The target is a YCII-related domain-containing protein from Actinomycetes, possibly just one domain of it. Its site combines a helical face with neighboring strands, and the binder is an 87-residue minibinder. All structures and binding outcomes here are computed predictions, with no experimental measurements behind them.

Target sequence: MRFMMTVNGGGAPADEQLYAEMGRFVEELTRAGVLLATGGLDRGTHVAASGGKLTLTDGPFTESKEVIVSFALIEVRSKEEAVELAGRFWKIVGDGEGDIRQVFGPDA

Starting binder: HHFAFIFFSFENKKMVKLYLRLFKRRVKKVQDEVDDEELRELLDELRDAIQEVADEVDELDDDELMRRVHALMQTYMAILREILRRQ

Backbone model:
């Protein structure tokens, strides 16, 4: 089963311990074939298409829009396993929030 | 100053230098566990590339610096996946 995990808000200020713990976590998940892709995201550009015209609005987005600052694509056996990995991630990073969404597709 | 990276941010270039030093050490630990000569050579090249960016941190503009750091991480993850594939 494949899941998209997203992180909301700005990144936490990092220190040496956070770098070391996150580095070990990313290495472990990558070597296990669990972490397929991950990255940080910029503020982004909002794209709206209407009547054959694109309207572009750069971030930061308005208060009604969720800000996503990073993502991870994971391959796991169950949703319970995805939730466990999220718990380990948040124990490293501290307080925050994000979403876990199942990815459906030809190879998911 | 705010340098966004994957799951955290860097407050300044001093923190980027610290991260790159720790990253290089992590790569060395992985290298010591690998017997495959080709993979060990790729990890050597990665460690050299990490050091090159670390030496240039103060001379790179912020966007270029982050692009270089992200590319190093993506290279590392590709090598880790290849280690898995060959097991």
């Amino acid at each position: 089963m494949r899941f998209m995990m997203t992180v909301n808000g700005g990144g936490a200020p990092a220190d040496e311990q956070l770098y070391a713990e996150m580095g070990r976590f990313v290495e472990e998940l990558t070597r296990a074939g669990v972490l397929l892709a991950t990255g940080g995201l910029d503020r982004g550009t909002h794209v709206a298409a209407s009547g054959g015209k694109l309207t572009l609005t750069d971030g930061p987005f308005t208060e009604s829009k969720e800000v996503i600052v990073s993502f991870a694509l994971i391959e796991v056996r169950s949703k319970e396993e995805a939730v466990e990995l999220a718990g380990r991630f948040w124990k490293i990073v501290g307080d925050g929030e994000g979403d876990i969404r199942q990815v459906f597709g030809p190879d998911a | 100053h705010h340098f966004a990276f994957i799951f955290f941010s860097f407050e300044n270039k001093k923190m980027v230098k610290l991260y790159l030093r720790l990253f290089k050490r992590r790569v060395k630990k992985v290298q010591d566990e690998v017997d495959d000569e080709e993979l060990r050579e790729l990890l050597d090249e990665l460690r050299d590339a990490i050091q090159e960016v670390a030496d240039e941190v103060d001379e790179l503009d912020d966007d270029e610096l982050m692009r270089r750091v992200h590319a190093l991480m993506q290279t590392y993850m590709a090598i880790l996946r290849e280690i898995l594939r060959r097991q």

The target's helical face runs from E16 to R31, mixing charged and hydrophobic side chains, while its strands contribute T38, G39, G40, V69 and S70. Each mutant is made from and compared with the parent sequence, meaning the best design so far. Swaps always name binder residues.

Problem: Is the F10A mutant likely to gain or lose affinity?

Solution: It is likely to lose affinity, so F10 stays. This ring on the binder's second strand rests against target Y19, and alanine may be too short to replace it. The mutant's pose is too uncertain to confirm that.

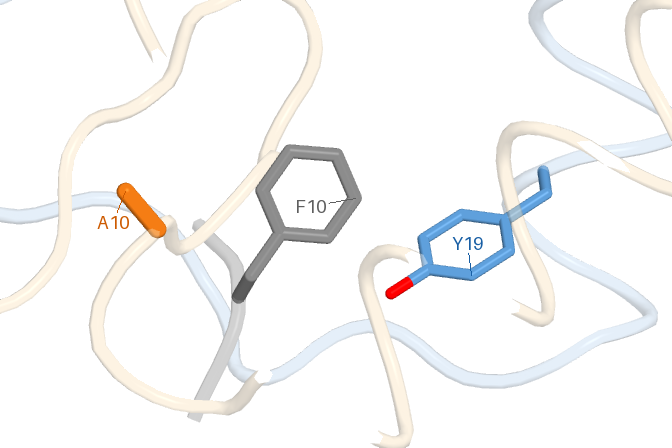
F10A near target Y19, with the mutant laid onto the earlier pose, the old side chain gray, the new one orange and the target residue blue. Throughout, dashed lines are the polar contacts of just the one model drawn; some don't hold up in repeat predictions, and the text doesn't count them.

Problem: How does M15D compare with the parent sequence?

Solution: It probably matches it and is not kept. M15, on the binder's first helix, lies against target Y19, which the shorter, charged aspartate only grazes. That packing seems dispensable.

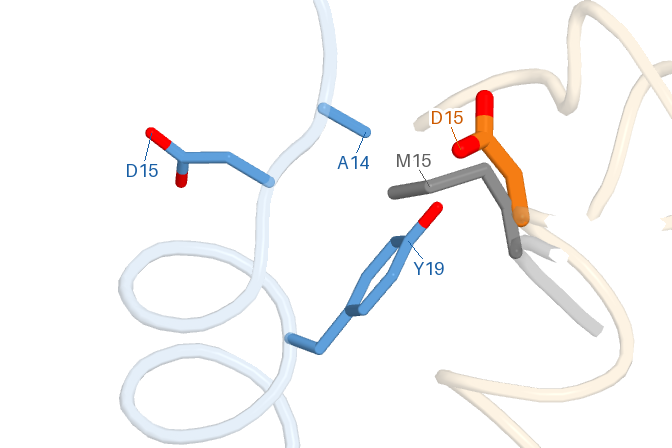
M15D with target A14, D15 and Y19.

Problem: So if I introduce I6N, does binding go down?

Solution: No, predicted binding holds steady, and I6 stays. The loop isoleucine meets target T38 and G39, and its backbone hydrogen-bonds to target S70. Polar asparagine makes only glancing contacts, but a new backbone hydrogen bond from binder S9 to target Y19 may compensate.

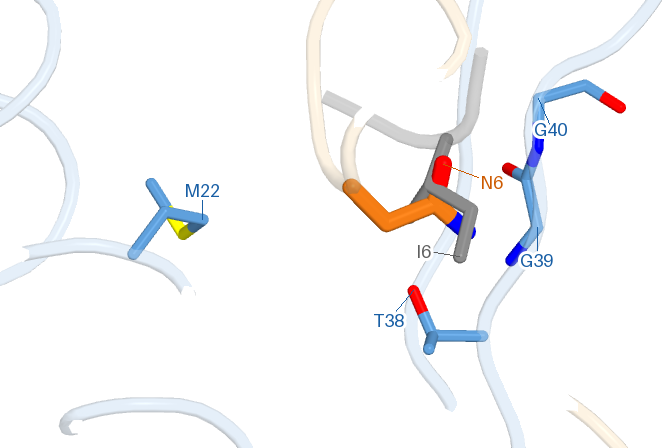
I6N with target M22, T38, G39 and G40.

Problem: Where does L22V land relative to the parent sequence?

Solution: Far above it in the prediction, and it becomes the parent sequence. On the first helix, valine keeps leucine's contacts with target E16 and Y19 and adds A20. Binder R26 and Y76 also settle against target E27, Y76 with a hydrogen bond. The shorter branched side chain may let the helices fit together better.

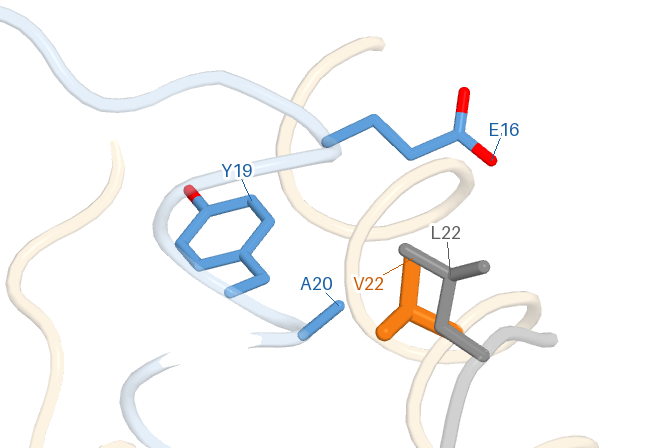
L22V with target E16, Y19 and A20.

Problem: Does H2R/F8M/Y19L outperform the parent sequence?

Solution: No, it is predicted to underperform and is dropped. Binder position 2, on the first strand, remains marginal, and L19 still meets target Y19. On the second strand, methionine loses the ring's contact with target M22. The pose shifts and binder Y76 leaves target E27, but no single swap can be blamed.

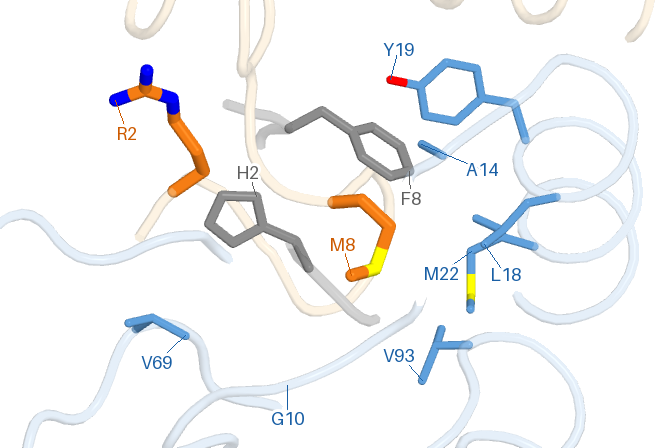
F8M and H2R with target residues including L18, Y19, M22 and V69.

Problem: With V22 in place, is F10A likely to gain or lose affinity?

Solution: Likely neither, and the parent sequence stands. Binder F10 now only brushes target Y19, as does alanine. The swap that hurt earlier presumably costs little because the ring has little packing left to lose.

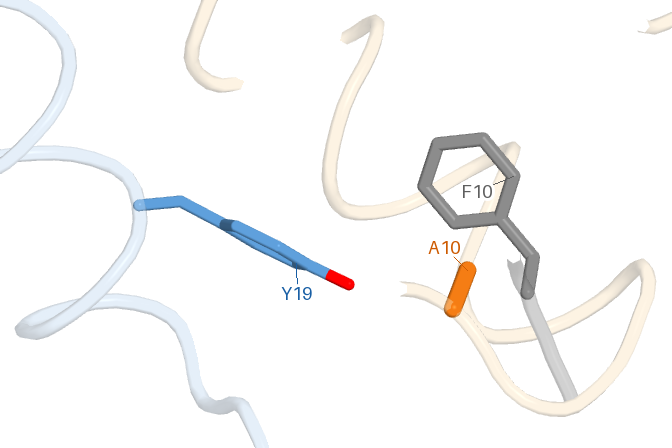
F10A beside target Y19.

Problem: How does I6G fare against the parent sequence?

Solution: It probably performs alike and is set aside. Isoleucine now just skims target T38, and glycine skims target M22 and V26. Glycine's flexibility may let the loop rearrange: binder F3 gains a backbone hydrogen bond to target S70, while Y76 loses its bond to target E27.

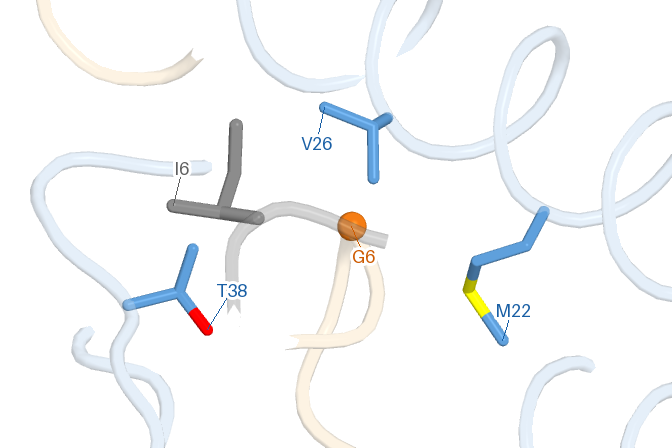
I6G with target M22, V26 and T38.

Problem: If I introduce R26S, does binding go down?

Solution: No, it is expected to hold, and R26 stays. This first-helix arginine forms a salt bridge with target E27 but sits near positively charged target R24. Serine makes no lasting contact in the shifted pose, so losing both an attraction and a repulsion may even out.

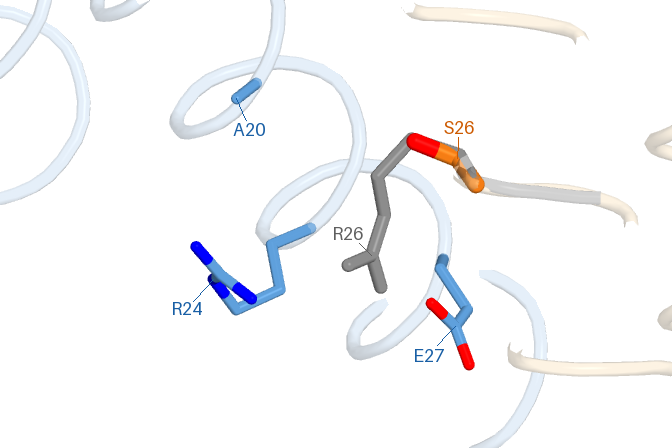
R26S with target A20, R24 and E27.

Problem: Where does V22A land relative to the parent sequence?

Solution: Far below it in predicted binding, so valine stays. Alanine keeps target Y19 but loses E16 and A20, and as the pose shifts, binder L18 also leaves target E16. A lone methyl group seems too small to fill this space.

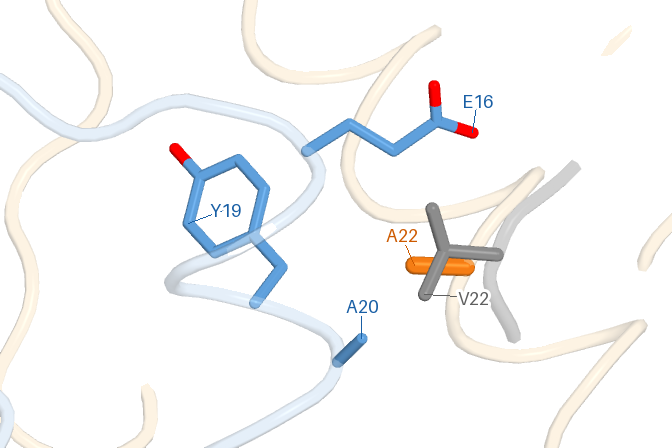
V22A with target E16, Y19 and A20.

Problem: Does I6G/F10A/M15D outperform the parent sequence?

Solution: Yes, it is predicted to, and all three swaps carry forward. The backbone of G6 hydrogen-bonds to target S70, A10 still grazes target Y19, and binder position 15 moves from target Y19 to A14. In the shifted pose, binder A4 gains target V69 and F7 gains target M22 and F25. No swap helped alone, so the smaller side chains may act together to seat the loop.

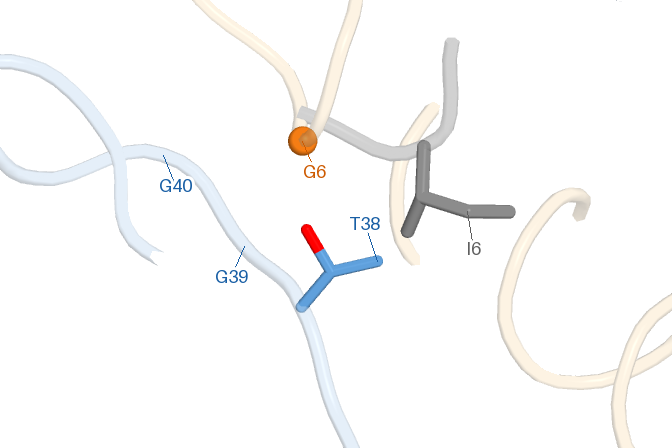
I6G with target T38, G39 and G40, the old binder laid onto the new pose.

Problem: Is H70N likely to gain or lose affinity?

Solution: Affinity probably holds, and H70 remains. On the binder's third helix, histidine and asparagine both hydrogen-bond to the backbone of target G40. Packing against target G39 goes, perhaps offset by binder M66 meeting G40.

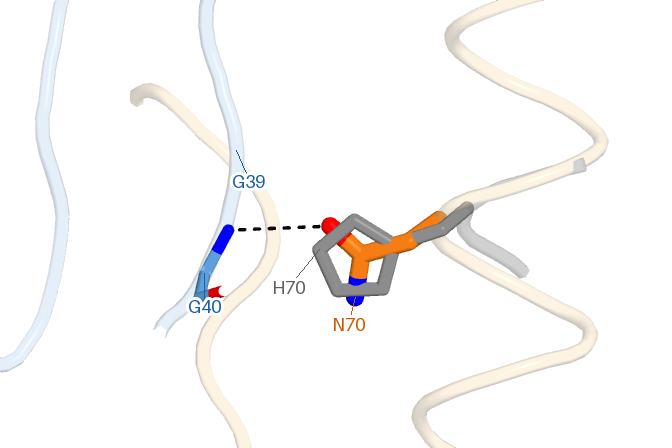
H70N with target G39 and G40.

Problem: How does F7L/Y19H/V22Y compare with the parent sequence?

Solution: It probably underperforms by a wide margin and is discarded. In the loop, leucine keeps target M22, F25, V26 and F89 but loses phenylalanine's reach to L29, L35, T38 and A72. Binder H19 still meets target Y19, while bulky Y22 loses target A20. Poorer hydrophobic fit is plausible, though the swaps are not separated.

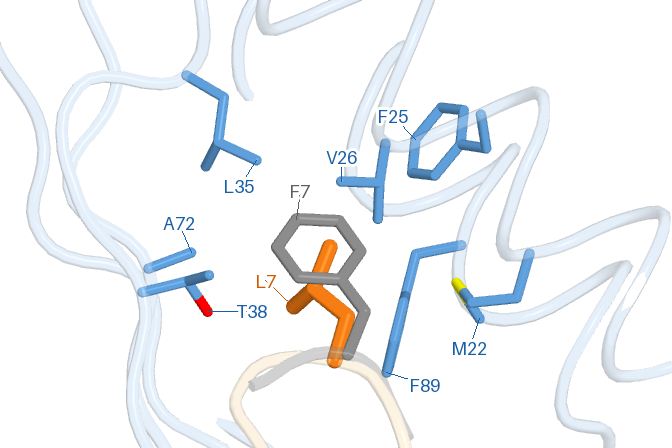
F7L with target M22, F25, V26, L35, T38, A72 and F89.

Problem: So if I introduce Y19V/V22F/R25Y, does binding go down?

Solution: Yes, predicted binding drops sharply, and none of these first-helix swaps is kept. V19 retains target Y19, F22 trades target E16 for G23, and uncharged Y25 forfeits arginine's salt bridge to target E16. Crowding at binder position 22 and the lost charge pair could both contribute.

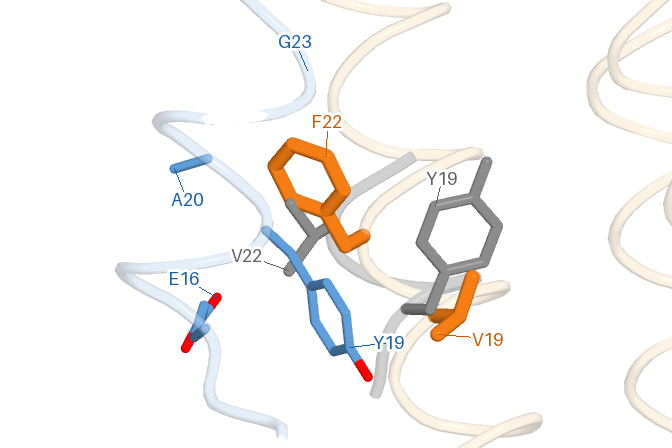
V22F and Y19V with target E16, Y19, A20 and G23.

Problem: Where does D15F land relative to the parent sequence?

Solution: Far below it, as modelled, so aspartate stays. Binder D15 sits against target A14, whereas phenylalanine only brushes target A14 and Y19. The pose shifts, parting binder A4, G6 and F7 from target V69, S70 and M22, respectively. The large ring may be incompatible with the loop's seating.

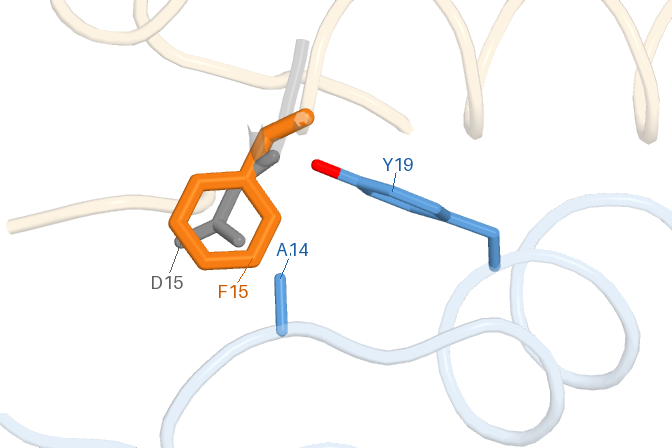
D15F with target A14 and Y19.

Problem: Does V30I outperform the parent sequence?

Solution: No, they are predicted to perform alike, and V30 stays. This first-helix valine lightly touches target E27 and R31. The longer isoleucine rests against E27, but extra hydrocarbon beside a charged residue seems to add little.

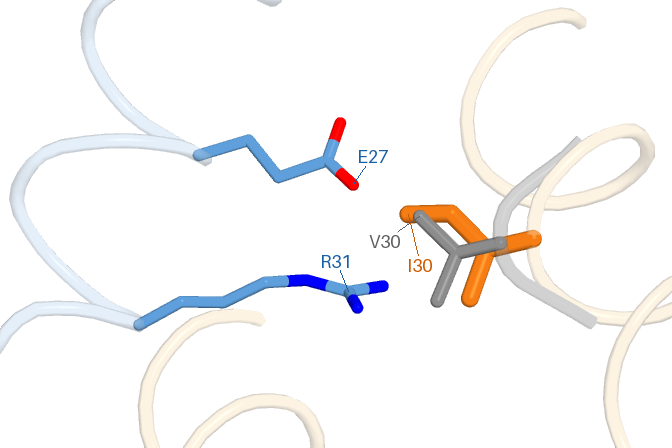
V30I with target E27 and R31.

Problem: Is A4W/G6S/L80Y likely to gain or lose affinity?

Solution: It is likely to lose a great deal and is dropped. W4 still meets target V69, S6 exchanges the backbone bond to target S70 for a hydrogen bond to T38, and third-helix Y80 adds one to target R31. However, the pose shifts and binder F7 loses target F25, L29 and L35. Together, the larger side chains may unseat that ring.

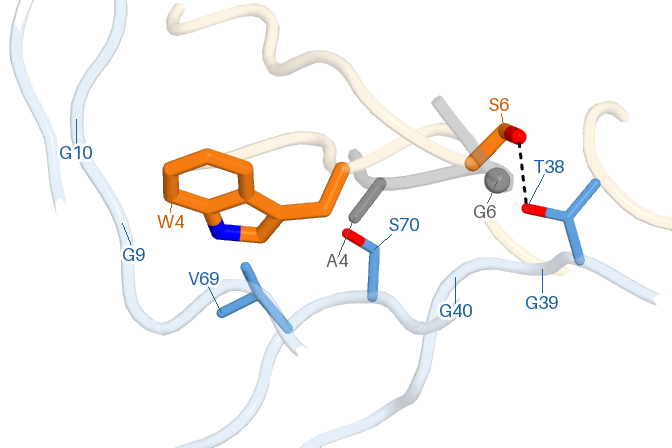
A4W and G6S with target residues including T38, V69 and S70.

Problem: How does L84E compare with the parent sequence?

Solution: It probably outperforms it and takes its place. Near the end of the third helix, leucine hardly reaches target R31. Glutamate lies against that arginine and forms a salt bridge, while binder R81 gains target T30. Complementary charge is the likely benefit.

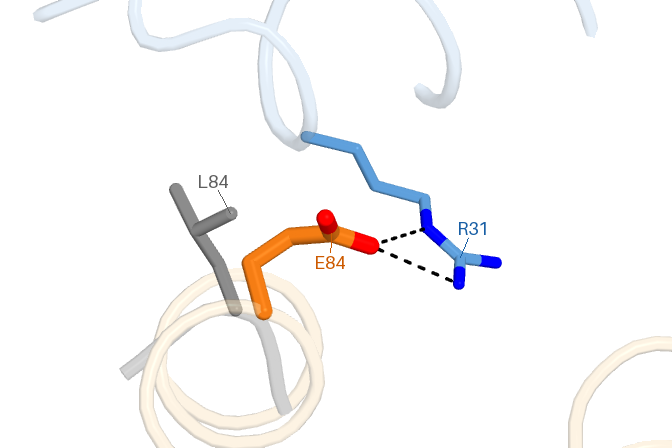
L84E with target R31.

Problem: If I introduce F8V, does binding go down?

Solution: No, computed binding holds steady, and F8 stays. The ring covers target Y19, M22, G23 and V26, while valine keeps only Y19. The shifted pose also loses the bond from binder G6 to target S70, but new contacts may compensate: binder F3 meets target L18, and binder F5 meets target M5 and F25.

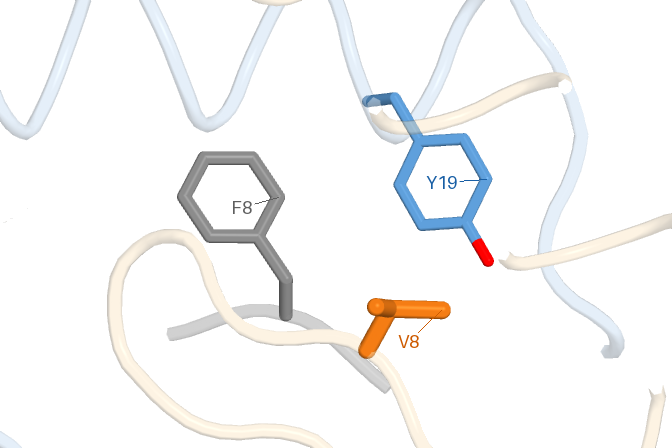
F8V with target Y19, the old binder laid onto the new pose.

The best design overall is I6G/F10A/M15D/L22V/L84E, predicted to bind far better than the start, with a confidently modelled interface.

Final sequence: HHFAFGFFSAENKKDVKLYLRVFKRRVKKVQDEVDDEELRELLDELRDAIQEVADEVDELDDDELMRRVHALMQTYMAILREIERRQ

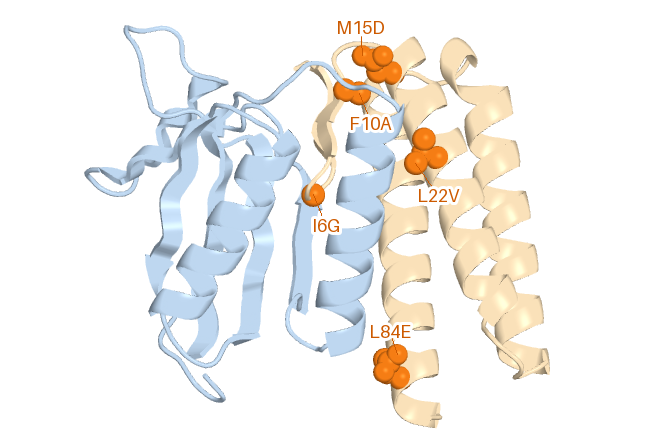
The final complex, with the target pale blue, the binder pale orange and side chains that differ from the start as orange spheres.

What does this target want from a binder? The predictions favor a large hydrophobic ring at binder position 7, reaching between the target's helices and strands, and a compact branched side chain at position 22, against target E16, Y19 and A20. Valine does far better there than leucine or alanine. They also favor binder G6, A10 and D15 as a set, with the loop backbone bonded to target S70, and an acidic residue at position 84 opposite target R31. Binder R25 pairs with target E16, though its contribution is never isolated. Binder positions 8, 26, 30 and 70 tolerate the single swaps tried.

The predictions argue against phenylalanine at binder position 15. On the less direct evidence of combined swaps, they also discourage aromatic rings at position 22, shrinking F7, and adding bulk that draws F7 away from its hydrophobic partners.